The target is Phage derived protein Gp49-like from Bacteroidota; the sequence shown may be one domain of it.

Target sequence: MNESSDVRKVIIFGEHFWEFYNAQTPKIKERINWTIKLIKTVERVPTKYLKNITGTTLYEMRMISGTNIYRIFCFFDKGKLVVVLNGFQKKSQKTPKNEIKLAEKLQKQYYDEQN

Starting binder, a nanobody numbered sequentially along the chain: DVQLVESGGGLVQPGGSLRLSCAASGRTISNYYTGWFRQAPGKEREFVVAISKKGTIRDAVSLEGRFTISRDNAKNTVYLQINSLRPEDTAVYYCASARVGDWGDGNGMGPDAYWGQGTLVTVSS

Backbone model:
């Protein structure tokens, strides 16, 4: 049964995510593609894959390949539109503050350019 | 007003090559994402290839690199080079331009995209 009606649209804002994505191996690209497909098609995405960053309106897409941990920052615009901002490989237990700041800057820029 | 005009479509032989053009007016195309899409008869429009503001290229994995995008900023024009043409490449080819790139498997550009009228490519059997 084909149940692939999308419940969300995913778009990319800016160049940072494209640069990140294109630098990845085919295996990691496939994992990213799968995770985005999950976000597009599943009404309730498990927190294993998508989680709010506490104290912000940002979300992180969460991926692991072997021992390598990846994060992609995004946010929801009007509920069903997911705007992807940047991605990185996580090198420590803590999410780097510079990546959160970059995502917040990109989010502000997204809204500023709508007006 | 923003306009995108595709050209270069026509009838071609299998195994041949074709170059499509997307001439833009009303915006400087290098400041936007530009993508090529195609729609075969009876099928949904599918993503082919796109170029970002900085020139980063993303193509559809299923098309195995046969489709190449390039941009000429002096002519405000984006090109699609199609190689090793097959009958299943028969479709109307569209270009689109937007502030945001659509992610994924070829559903379209962001919600503020401008689209051209399309140019027909027919690959003879």

Every structure here, and every statement about binding, is the output of a computer model and not a laboratory measurement.

The first mutant combines S52R and T56S in CDR2 with G101F in CDR3. The three edits together are thought to leave this binder better able to bind the target than the starting design, and they become the incumbent. S52 hydrogen-bonds to target E15 and packs on target W18; R52 instead forms a salt bridge with E15 and packs on E15 and G14. T56 gives up its packing on W18, and S56 makes only slight contact with N22. At 101 the backbone pairing with I12 survives, while the new phenylalanine ring covers I12 and W18. A likely reason for the gain is added charge pairing and nonpolar contact, though the edits are not separated.

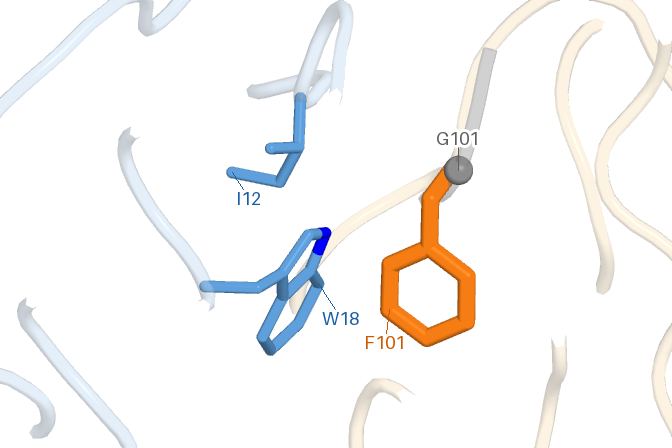
Close-up of G101F with target residues I12 and W18; the old side chain is gray, the new one orange and the target's residues blue. Throughout, dashed lines are the polar contacts of just the one model drawn; the discussion ignores those that don't recur across predictions.

The next mutant carries a single CDR2 edit, G55V. Its predicted binding call is strongly improved relative to the incumbent, and it is carried forward. G55 has no side chain and no steady contact with the target. V55 packs on E15, W18 and E19, along one of the target's helices. The gain probably comes from nonpolar surface placed against W18. It outweighs the loss of a salt bridge between binder K54 and target E19.

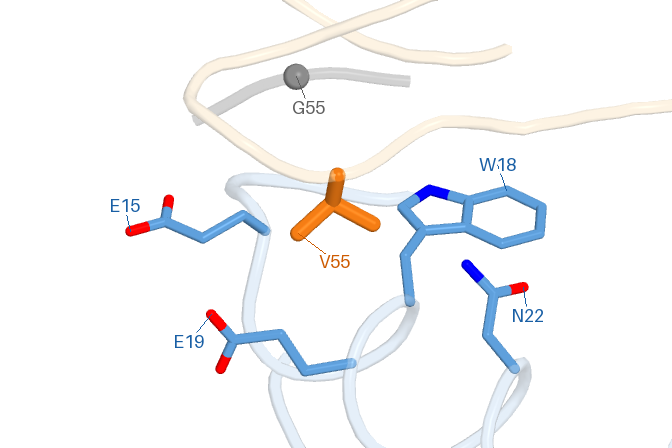
Close-up of G55V with target residues E15, W18, E19 and N22.

Y33W in CDR1 and R99H in CDR3 come together in the next mutant. When introduced into this binder, the pair is predicted to impair binding badly, so the incumbent stays. Y33 hydrogen-bonds to the backbone of G14 and to W18, and also packs on W18. W33 keeps the packing and touches E15, but both hydrogen bonds are gone. R99 has a salt bridge with target E113; H99 only packs against it. The binder also shifts on the target, and F101 loses I12. Tryptophan lacks tyrosine's hydroxyl, which may be part of the problem, but the two edits cannot be told apart here.

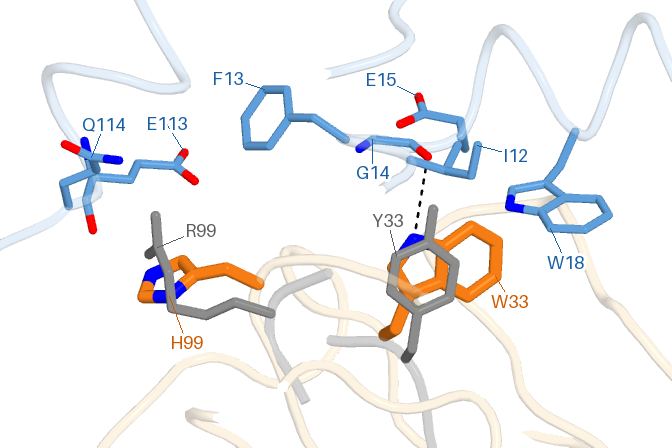
Close-up of Y33W and R99H with target residues I12, F13, G14, E15, W18, E113 and Q114.

The next mutant pairs R52Y with F101W. Together they leave the binder's modelled hold on the target looser than the incumbent's, and they are not kept. Y52 still packs on G14 and E15 but cannot form the salt bridge that R52 makes with E15. W101 reproduces what F101 does: backbone pairing with I12 and packing on I12 and W18. Y33 even gains a hydrogen bond to the backbone of I12, while K53 no longer packs on E15. The lost charge pair at 52 is the plainest candidate for the decline, though F101W may contribute.

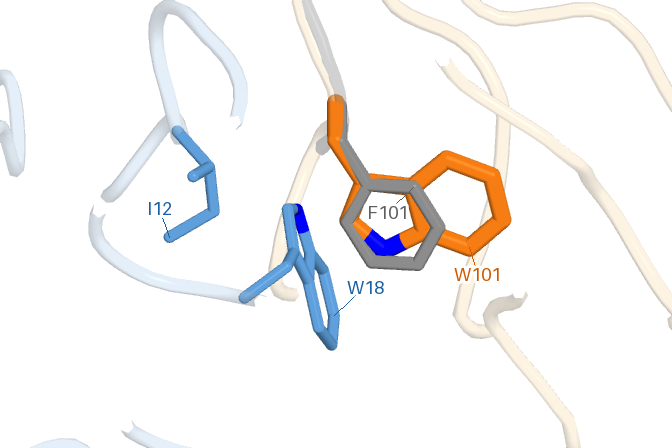
Close-up of F101W with target residues I12 and W18.

Y33W returns, this time alongside I57L in CDR2. Predicted engagement of the target by this mutant wanes severely, and the incumbent stands. The binder settles in a different place: W33 packs on F13 and E113, away from the G14 and W18 contacts of Y33, and L57 packs on I11 and F13 where I57 had packed on W18. Leucine and isoleucine are both nonpolar and similar in size, so the contacts do not show which edit causes the move.

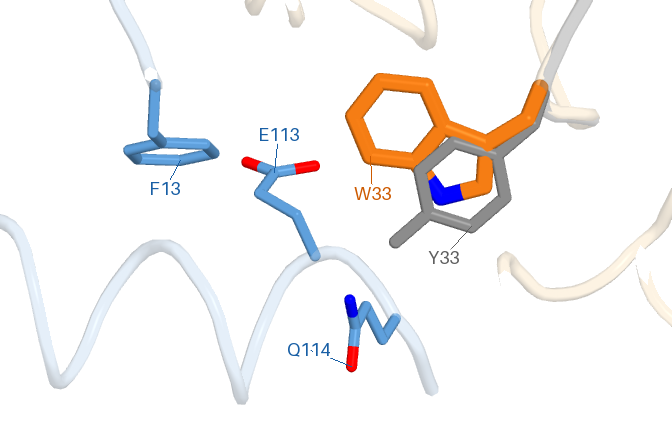
Close-up of Y33W, with the old binder laid onto the new pose and target residues F13, E113 and Q114 drawn.

D102L is a lone edit in CDR3. Here's my read on it: probably a large loss in affinity, by the model's account, and the incumbent is unchanged. D102 forms a salt bridge with target K9. Leucine has no charge to offer that lysine, and in the model the binder takes up a different pose, with L102 only grazing K78. Losing the charge pair is a reasonable explanation on this background.

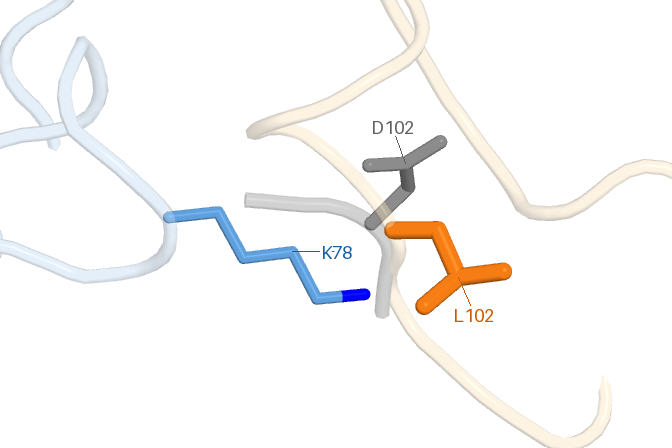
Close-up of D102L, with the old binder laid onto the new pose and target residue K78 drawn.

The next mutant joins Y33S to V55Y. It is thought to leave this binder far less able to bind the target, so neither edit is kept. The model does not settle on a trustworthy placement, which means the new contacts cannot be read. What is at stake is clear from the incumbent: Y33's hydrogen bonds and packing around G14 and W18, and V55's packing on E15, W18 and E19. Serine is too small to replace the tyrosine ring, a likely handicap, but the effect of V55Y is not isolated.

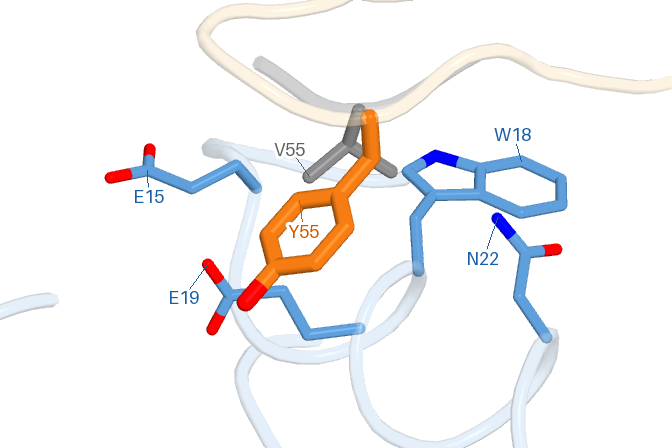
Close-up of V55Y, with the variant laid onto the earlier design's pose and target residues E15, W18, E19 and N22 drawn.

T34V changes a CDR1 residue beside Y33. The predicted binding call is essentially unchanged relative to the incumbent, which is retained. Neither T34 nor V34 has steady contact with the target, so a small effect is unsurprising. R52 gains some packing on E15, without a visible benefit.

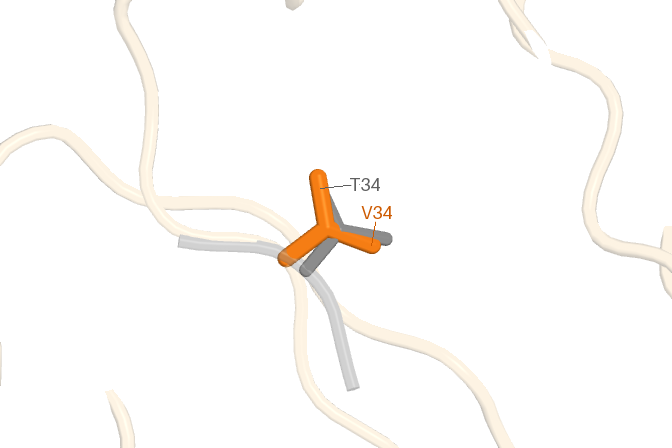
Close-up of T34V, with no target residue close enough to be drawn.

D112Y sits late in CDR3. When introduced into this binder, it is predicted to impair binding, and the incumbent holds. Position 112 has no steady contact with the target before or after the edit, and K53 actually gains a salt bridge with E15. The interface contacts therefore do not explain the loss.

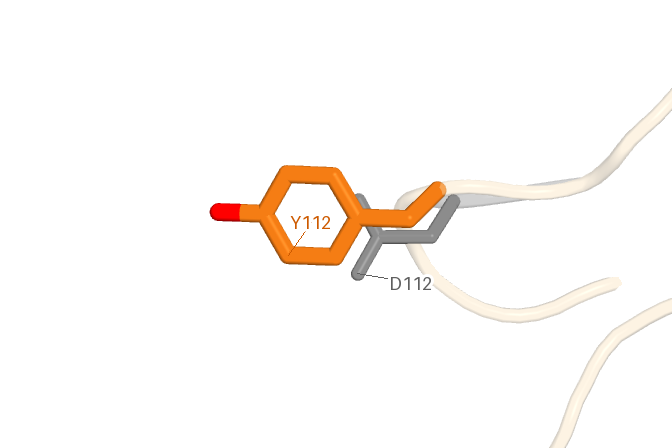
Close-up of D112Y, with no target residue close enough to be drawn.

V55M tests another nonpolar side chain at 55. It leaves the modelled hold of the binder on the target much looser than the incumbent's, and valine stays. M55 packs on the same E15, W18 and E19 as V55 and adds N22, so the contact pattern looks no poorer. Methionine is longer and more flexible, which may make it a worse fit, but the contacts alone do not account for so large a drop.

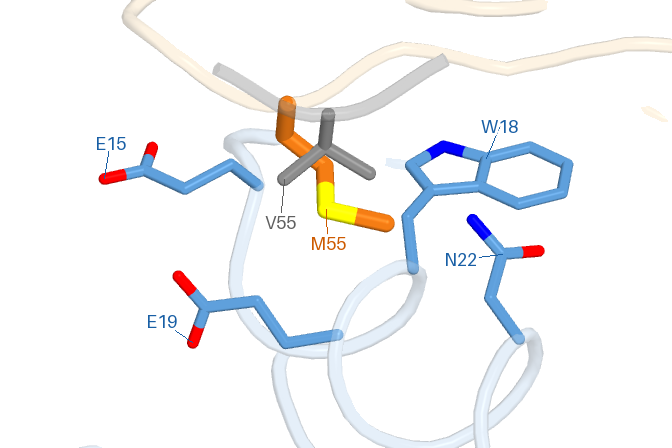
Close-up of V55M with target residues E15, W18, E19 and N22.

Y33L and F101G form the next mutant. Predicted engagement of the target wanes sharply, and the incumbent is kept. The binder moves to a different pose in which L33 has no steady contact and G101 only brushes Q114. Leucine has neither the ring nor the hydroxyl of Y33, while glycine removes the aromatic surface that F101 places on I12 and W18. Both losses plausibly matter, and their shares are unknown.

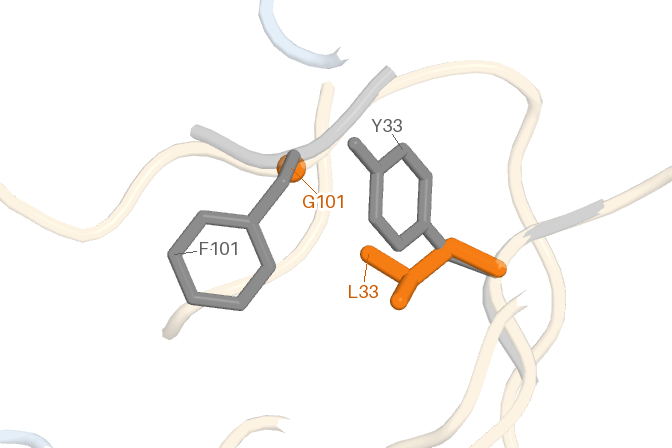
Close-up of F101G and Y33L, with the old binder laid onto the new pose and no target residue close enough to be drawn.

W103S alters the CDR3 residue with the broadest contact. Here's my read on it: probably a large loss in affinity, as modelled, and W103 remains. W103 pairs through its backbone with V10 and K40, and its side chain packs on V10, I12, F17, W18, Y21, N33 and I36. S103 ends up against L81 in a different pose. A small polar side chain cannot fill the space of a large aromatic one, which probably explains the result.

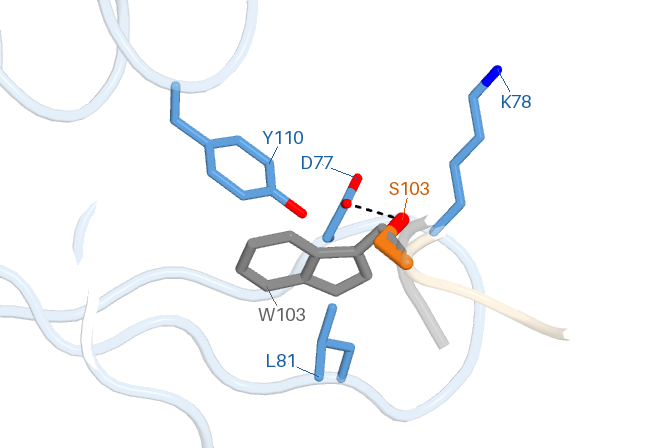
Close-up of W103S, with the old binder laid onto the new pose and target residues D77, K78, L81 and Y110 drawn.

D102L appears again, now with R58Y in CDR2. The pair is thought to leave this binder better able to bind the target, and this mutant becomes the incumbent. D102 again gives up its salt bridge with K9, and L102 lies lightly against V10 and I11. Neither R58 nor Y58 has steady contact with the target, while R99 gains a hydrogen bond to the backbone of Y110. D102L alone fails on the same background, so its effect evidently depends on R58Y; the contacts do not show how.

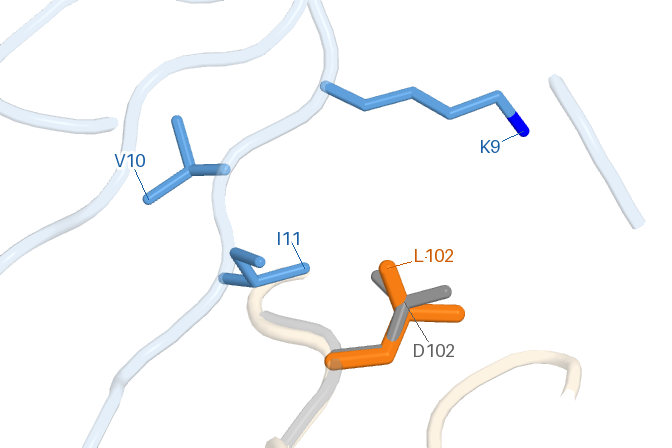
Close-up of D102L with target residues K9, V10 and I11.

The next mutant brings together I57E, V100A and F101W. Its predicted binding call is strongly weakened relative to the incumbent, which stays in place. E57 loses I57's packing on W18, A100 still packs on I11, and W101 keeps its backbone pairing with I12 but packs only on W18. V55 also loses W18 and E19, and S56 its backbone hydrogen bond to N22. Placing a charged side chain where a nonpolar one met W18 is a likely fault, though the edits are not separated.

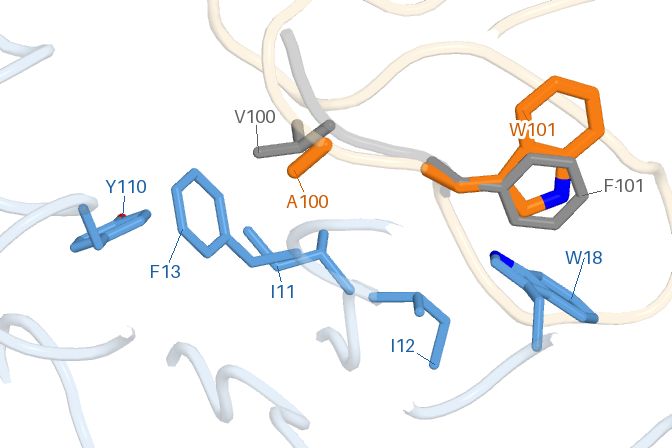
Close-up of F101W and V100A with target residues I11, I12, F13, W18 and Y110.

T34V and D112Y return together with M109F. When introduced into this binder, the trio is predicted to have about no effect on binding, and the incumbent is kept. None of the three positions has steady contact with the target, with either residue. R99 loses its hydrogen bond to the backbone of Y110, apparently at little cost.

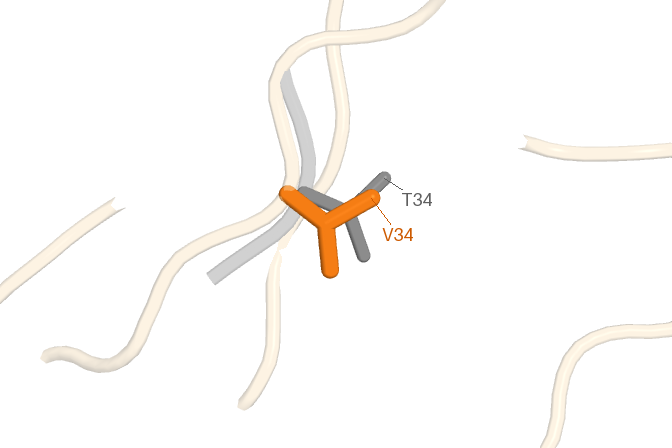
Close-up of T34V, with no target residue close enough to be drawn.

A98S and D112Y make up the next mutant. They leave the modelled hold on the target looser than the incumbent's, and are not carried forward. Neither position touches the target steadily. K53 loses packing on E15 and R99 its hydrogen bond to Y110, but the latter also disappears in the preceding mutant without a clear penalty, so the cause stays open.

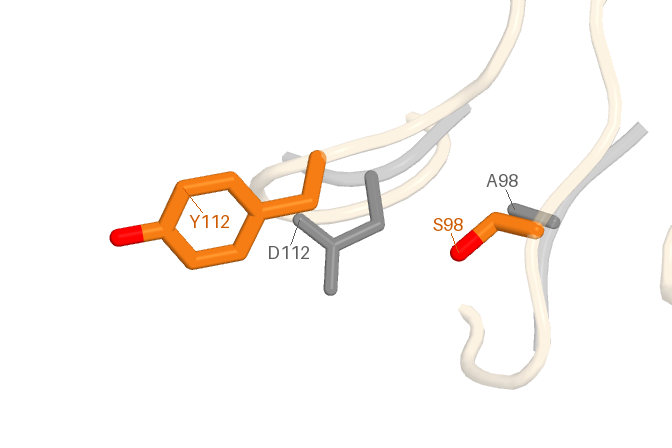
Close-up of A98S and D112Y, with no target residue close enough to be drawn.

The best design overall is therefore the incumbent set by R58Y with D102L, which also carries S52R, T56S, G101F and G55V. It is predicted to bind far better than the starting binder.

Best design: DVQLVESGGGLVQPGGSLRLSCAASGRTISNYYTGWFRQAPGKEREFVVAIRKKVSIYDAVSLEGRFTISRDNAKNTVYLQINSLRPEDTAVYYCASARVFLWGDGNGMGPDAYWGQGTLVTVSS

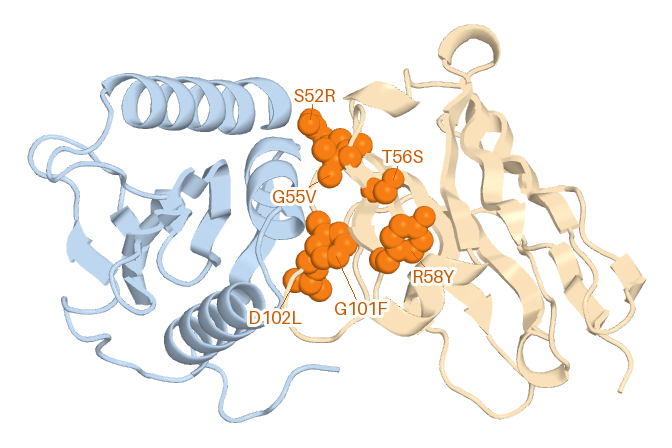
The whole complex, with the target pale blue, the binder pale orange and the side chains that differ from the start shown as orange spheres.

The predictions favor a binder that surrounds target W18 with aromatic and nonpolar side chains and meets E15 with positive charge. W103 is the broad anchor and should stay a large aromatic; serine there fares very badly. Y33 is best left as tyrosine, since every mutant with tryptophan, serine or leucine there does far worse, always alongside another edit. At 55, valine is favored over glycine and methionine, and tyrosine is doubtful. Arginine suits 52 next to E15. Phenylalanine suits 101; tryptophan keeps much of its contact but appears only in losing combinations. Position 57 probably wants a nonpolar residue facing W18, and a negative charge there is best avoided. Leucine at 102 is favored only together with Y58. Away from the contacts, T34V looks neutral, while D112Y deserves caution: it loses alone and with A98S, yet is about neutral with T34V and M109F.